User: The target is phosphoribosylformylglycinamidine synthase subunit PurS, from Deferribacterales.

Target sequence: MKAIVTVKLKDVVLDPQGQAVLGSLSKLGYDFVKDVRVGKVIEIEFDKVRKYDDKIKELTEKLLVNPIIEEYTINYVSEK

Starting minibinder: SSIEELFKLLVVAKFKAKQIREYLASGYANERIAKENGDKKLEAKVKRFIRLLDRILEDYRRKISEVEKELKRKKKQ

Modelled complex:
């Protein structure tokens, strides 16, 4: 079973990587682009256990994200 | 706290501190770009961002130091 964790900086927090991409796009002539935000996707493959949703949420909040500056979502995908 | 619990705290704190240092590296690069472009609004926003991350990183550094001292004390016993 797989969890797809999407992590991004909170909307009110400056995104430095997004600013770097935005600056490069402006230099390349893409001035119509108003903003760029860059997040990360963390794919977690795991054996289905009891309360796996609670456990995946716990490890995400404990290790993968900093709640002061980041937000996340989790989607679960059944492996075929 | 047990030695195992202290080690787990250390792993988490060091990993999170590394993430903050990565954000800081990007912040310093953007500060340089903002200065080069004369973009005073972006420069001010980047400086505030850097100050926030410096505070967060210092909190992790204090936690790491505290845990490392306690681990050293427990391993001597």

Expert: All structures and binding effects discussed here are computed predictions, not measurements.

User: Explain what the replacement K16Q does to predicted binding.

Expert: It enhances predicted binding, so this design becomes the parent. Lys16, in the binder's first helix, hydrogen-bonds to the backbone of target Lys62 and Val65 and rests against Leu63. Gln16 bonds to the backbone of Leu63 and Val65, and both bonds to and packs against Asn66. An amide can donate and accept hydrogen bonds, which may suit this junction of helix and loop.

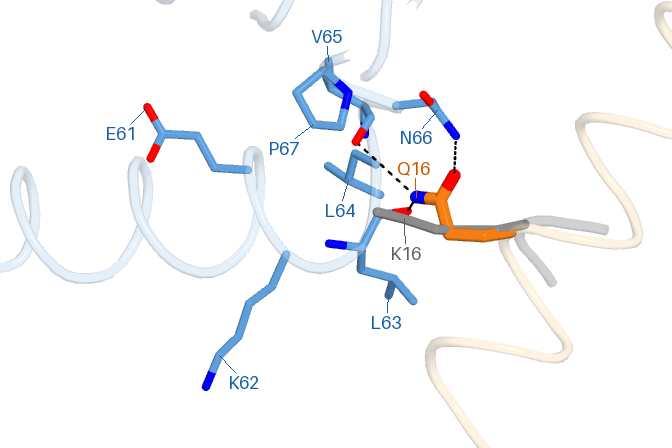
K16Q beside target Leu63, Val65 and Asn66, with the old side chain gray, the new one orange and target residues blue. Each close-up shows one of several predicted models, with close polar atoms joined by dashes; the text goes by what most predictions agree on, which may be fewer bonds.

User: True or false: with I20E, L52F and Y60L, the modelled binder no longer binds as well as the parent.

Expert: True, it is predicted to bind far less well, and the parent stays. In the parent, Ile20 grazes target Asn66 and Ile69, Leu52 grazes Ile69, and Tyr60 hydrogen-bonds to Asn66. The variant has no reliable pose, so the cause is unclear.

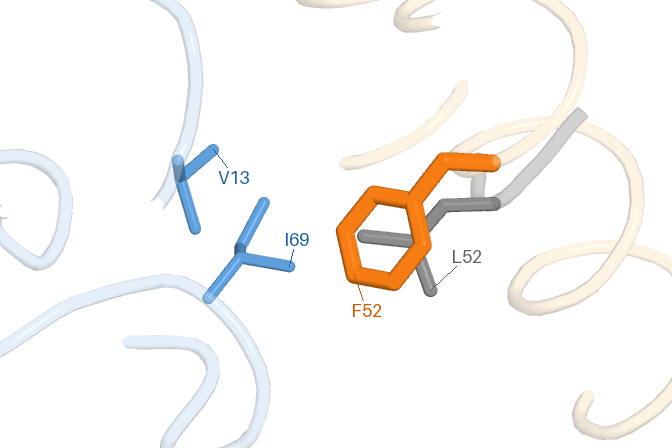
L52F near target Val13 and Ile69.

User: Is V12F tolerated without loss of predicted affinity?

Expert: No, predicted affinity falls, and the replacement is dropped. Val12, in the first helix, only brushes target Lys62 and Leu63. A ring may be too bulky there, but no dependable pose emerges to confirm it.

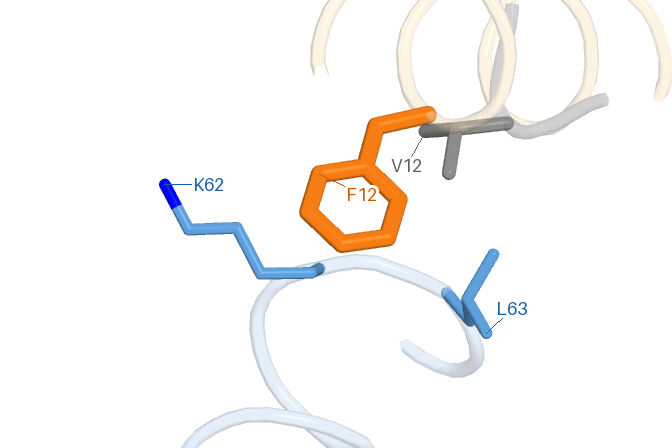
V12F near target Lys62 and Leu63.

User: What does I33A do in the model?

Expert: It improves predicted binding and is carried forward. Neither isoleucine nor alanine at this first-helix position touches the target consistently, so contacts don't explain the gain.

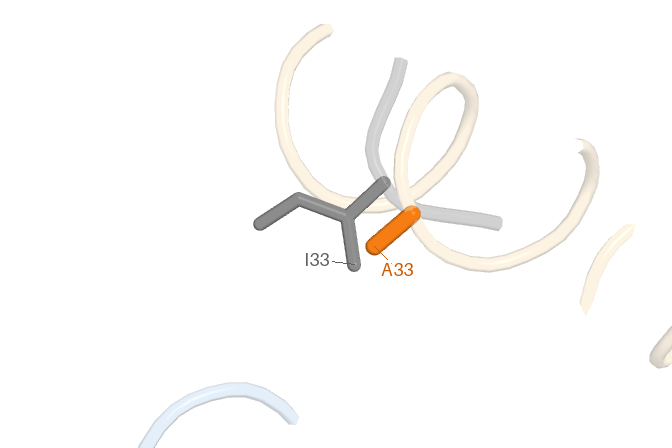
I33A, with no target residue close enough to draw.

User: True or false: I56F weakens predicted binding.

Expert: True, by a large margin, so Ile56 stays. It sits in the binder's second helix against target Ile68. The variant cannot be placed with confidence; perhaps a rigid ring fits this loop less well than a compact branched chain.

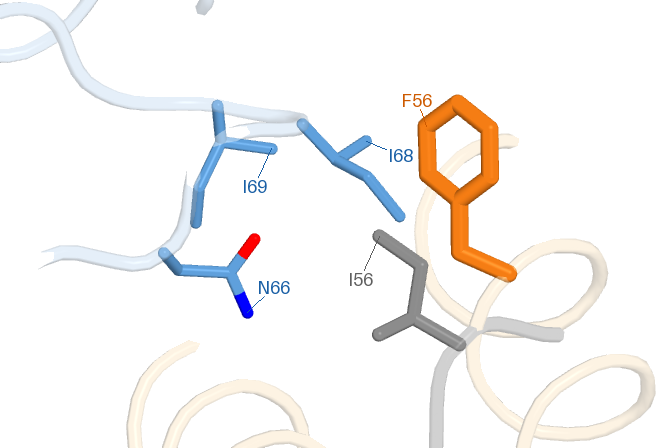
I56F near target Asn66, Ile68 and Ile69.

User: Are Q19F, I20R and Y60F tolerated together?

Expert: No, much predicted affinity is lost, and the parent stands. Binder Gln19 hydrogen-bonds to target Lys40, whereas Phe19 only packs against Lys40 and Ile42. Phe60 gives up the bond to Asn66. Arg20 reaches further than isoleucine, bonding to the target's Leu64 backbone, touching Val65 and Asn66, and forming a salt bridge with Glu70. These added contacts don't rescue the combination, and no single replacement can be blamed.

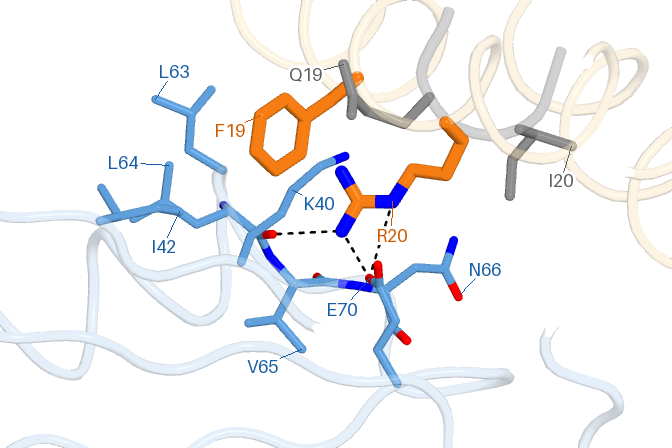
I20R and Q19F near target Lys40, Ile42, Leu64 and Glu70.

User: Explain the effect of V46F, L53F and Y60F.

Expert: They sharply impair predicted binding and are discarded. Along the parent's second helix, Val46 meets target Leu14, Leu53 meets Ile69, and Tyr60 bonds to Asn66. Crowding is possible, but without a trustworthy pose it remains a guess.

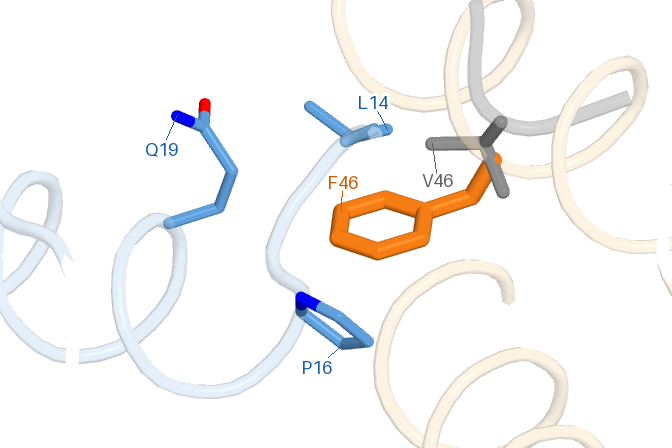
V46F near target Leu14, Pro16 and Gln19.

User: True or false: with F15A, predicted binding falls below the parent's.

Expert: True, it is expected to bind less well, so Phe15 stays. This first-helix ring lies against target Leu63, which alanine scarcely reaches. Binder Gln16 and Gln19 also shift their hydrogen bonds, with Gln19 releasing target Lys40. The ring probably covers a hydrophobic patch and steadies its neighbors.

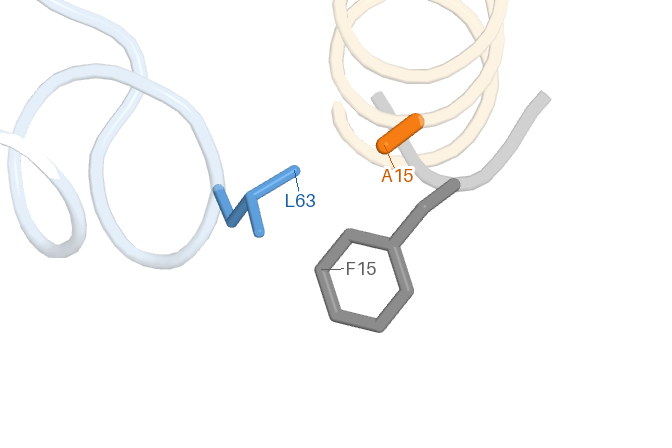
F15A beside target Leu63.

User: Is predicted affinity preserved with K18A, S26A and L53F?

Expert: Yes, it even improves, and all three enter the parent. Leu53 packs only against target Ile69, while Phe53 spans Leu9, Val13 and Ile69. Ala26 touches target Pro16 as serine does, and binder position 18 makes no lasting contact either way. Binder Gln16 loses its bond to target Val65, and Ile56 leaves Ile68. The ring filling a hydrophobic patch is a plausible explanation, though this round doesn't isolate it.

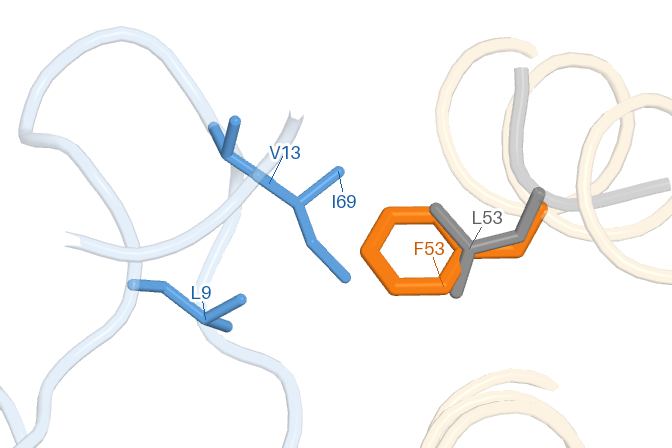
L53F beside target Leu9, Val13 and Ile69.

User: Explain what N30L does.

Expert: It strengthens computed binding and is kept. Asn30, in the first helix, touches target Pro16; Leu30 covers both Pro16 and target Gln19. Binder Phe15 also gains target Leu64, while Ala26 eases away from Pro16. A nonpolar side chain likely suits the proline ring better than an amide.

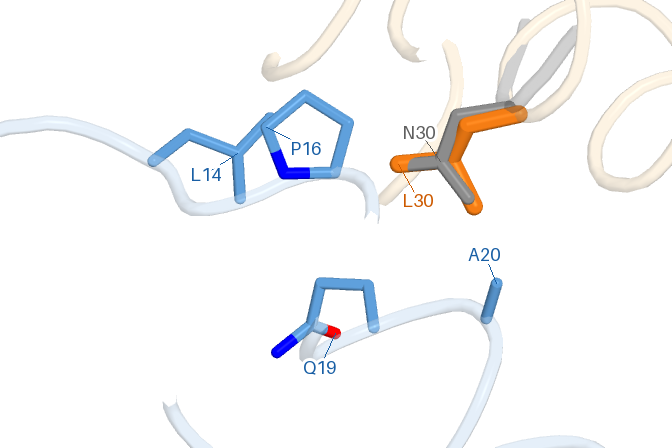
N30L near target Leu14, Pro16, Gln19 and Ala20.

User: True or false: V12T, A26D and F53E reduce predicted affinity.

Expert: True, it drops, and the parent is unchanged. Thr12 brushes target Lys62 and Leu63 just as valine does. Asp26 comes closer than alanine to target Pro16 and Gln17, hydrogen-bonding to the latter. But Glu53 abandons Leu9 and Val13 and hardly reaches Ile69. Trading a ring for a charge on that hydrophobic patch is the likeliest cost.

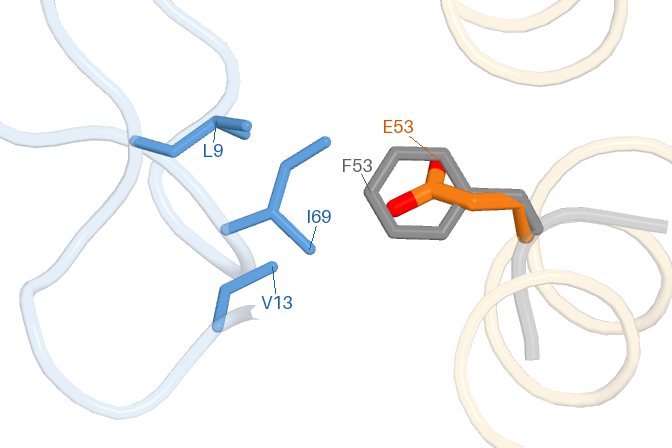
F53E near target Leu9, Val13 and Ile69.

User: Are E4K, F15Y and F49T tolerated?

Expert: Yes, predicted affinity even rises, making this the new parent. Binder position 4 stays clear of the target, and Tyr15 retains phenylalanine's packing against Leu63 and Leu64. Phe49 covers target Val13, Leu14 and Pro16, but Thr49 keeps only Leu14. Around it, binder Phe53 gains Pro16, Ile56 gains Ile69, and Lys45 replaces Val46 against Leu14. The smaller residue may let the second helix settle differently, but the credit belongs to the set.

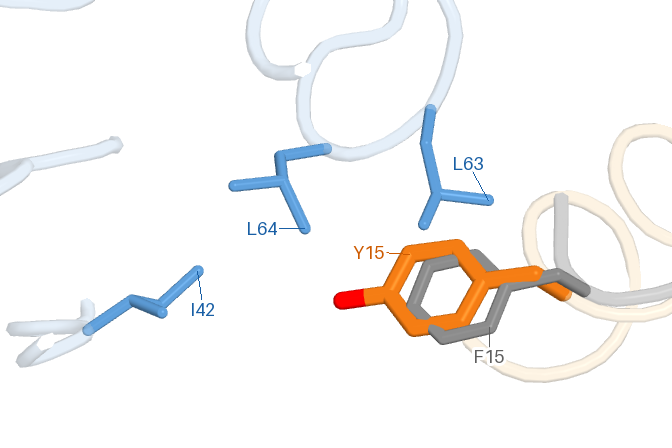
F15Y near target Ile42, Leu63 and Leu64.

User: What do Y15R, Y23H and A26Q do to modelled binding?

Expert: They greatly impair it in the prediction, and none is kept. Arg15 bonds to the backbone of target Leu63 and still packs there, but loses Leu64. His23 preserves tyrosine's contacts with Leu9 and Ile69 and its bond to Glu70, though not the packing against Glu70. Gln26 adds contact with target Pro16 and a bond to Gln17. Binder Gln16 and Gln19 lose their bonds to Leu63 and Lys40, respectively. New polar contacts apparently don't make up for these losses.

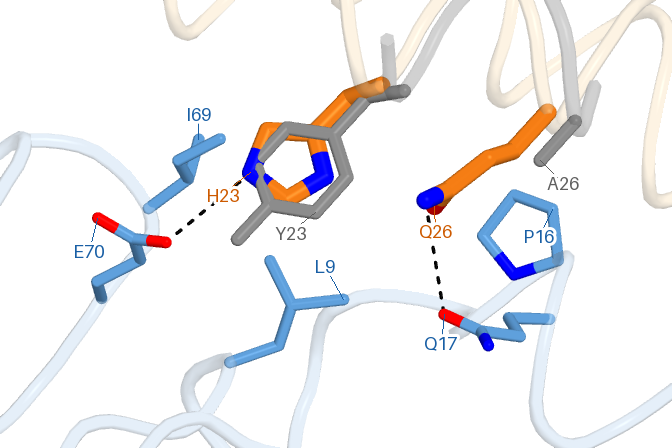
Y23H and A26Q near target Leu9, Pro16, Gln17, Ile69 and Glu70.

User: True or false: with Q16A, A26V and G27R, the binder is predicted to bind less well.

Expert: True, far less well in the prediction, so the parent remains. No credible pose emerges. Alanine cannot reproduce Gln16's side-chain interactions around target Leu63 and Asn66. Binder Ala26 and Gly27 both skim target Pro16, so larger residues might also crowd it.

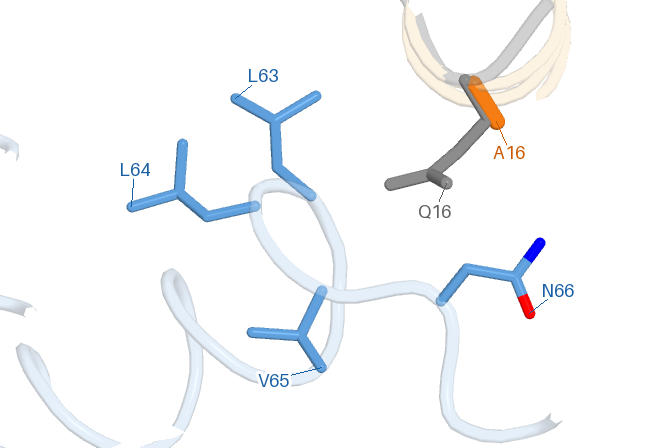
Q16A, laid onto the earlier design's pose, near target Leu63, Val65 and Asn66.

User: Are Y15R, L30I and F53I tolerated without loss of predicted affinity?

Expert: No, the predicted loss is large, and they are set aside. In the parent, Tyr15 covers target Leu63 and Leu64, Leu30 covers Pro16 and Gln19, and Phe53 spans Leu9, Val13, Pro16 and Ile69. Disturbing these patches together may be too much, but the variant's pose is too uncertain to say.

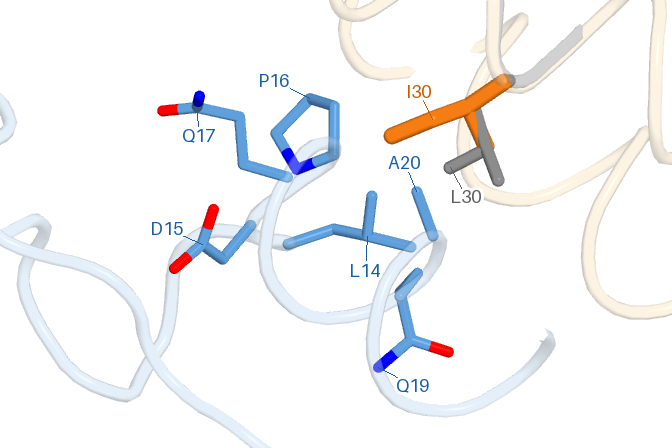
L30I, laid onto the earlier design's pose, near target Leu14, Pro16 and Gln19.

User: Explain what Y60F does alone.

Expert: It leaves predicted binding about unchanged, and the parent keeps Tyr60. Without the hydroxyl, the hydrogen bond to target Asn66 disappears and the ring barely reaches it. That bond seems to contribute little, suggesting that Y60F was not the main problem in earlier combinations.

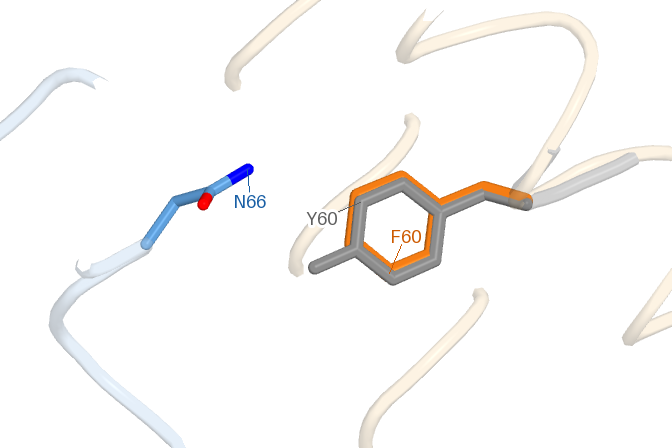
Y60F beside target Asn66.

User: True or false: Y15R, Q19D and F53L lower predicted affinity.

Expert: True, the predicted drop is steep, and the parent holds. Arg15 again contacts target Leu63 but loses Leu64. Asp19 turns the hydrogen bond with target Lys40 into a salt bridge, yet sits near the like-charged Glu70. Leu53 merely grazes Ile69, giving up Leu9, Val13 and Pro16. Lost hydrophobic packing and charge repulsion may both contribute.

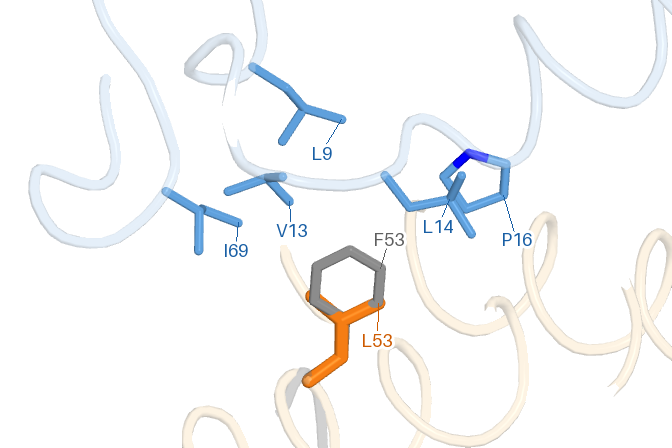
F53L near target Leu9, Val13, Pro16 and Ile69.

User: Which design is best overall?

Expert: The one from round 12, carrying E4K, F15Y, K16Q, K18A, S26A, N30L, I33A, F49T and L53F. It has a confidently modelled interface and is predicted to bind far better than the start.

Final sequence: SSIKELFKLLVVAKYQAAQIREYLAAGYALERAAKENGDKKLEAKVKRTIRLFDRILEDYRRKISEVEKELKRKKKQ

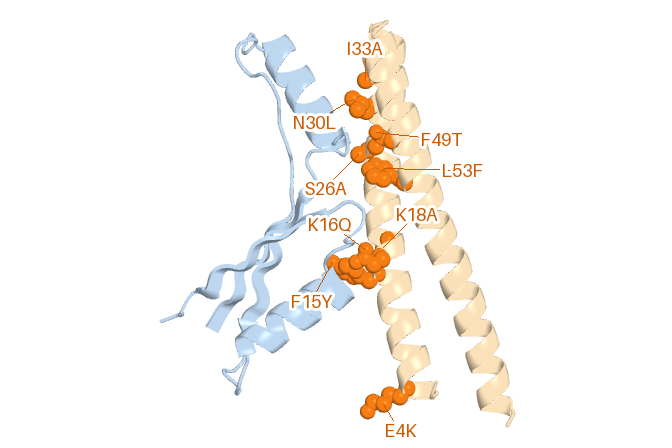
The whole final complex, with the target pale blue, the binder pale orange and side chains that differ from the start as orange spheres.

User: What does this target want from a binder?

Expert: The predictions favor hydrophobic coverage supported by neutral hydrogen-bonding groups. On the binder's first helix, that means an aromatic residue at 15 against target Leu63 and Leu64, glutamine at 16 near Leu63 and Asn66, and leucine at 30 on Pro16. The best design also uses Gln19 and Glu22 to engage target Lys40, and Tyr23 against Leu9, Ile69 and Glu70.

On the second helix, they favor phenylalanine at 53 across target Leu9, Val13, Pro16 and Ile69, with binder Leu52 and Ile56 also against Ile69. Threonine suffices at 49, and the hydroxyl at 60 appears dispensable.

They disfavor phenylalanine at binder positions 12 and 56 and alanine at 15. On evidence from combinations only, they also disfavor arginine at 15, replacing Gln19, and smaller or charged residues at 53.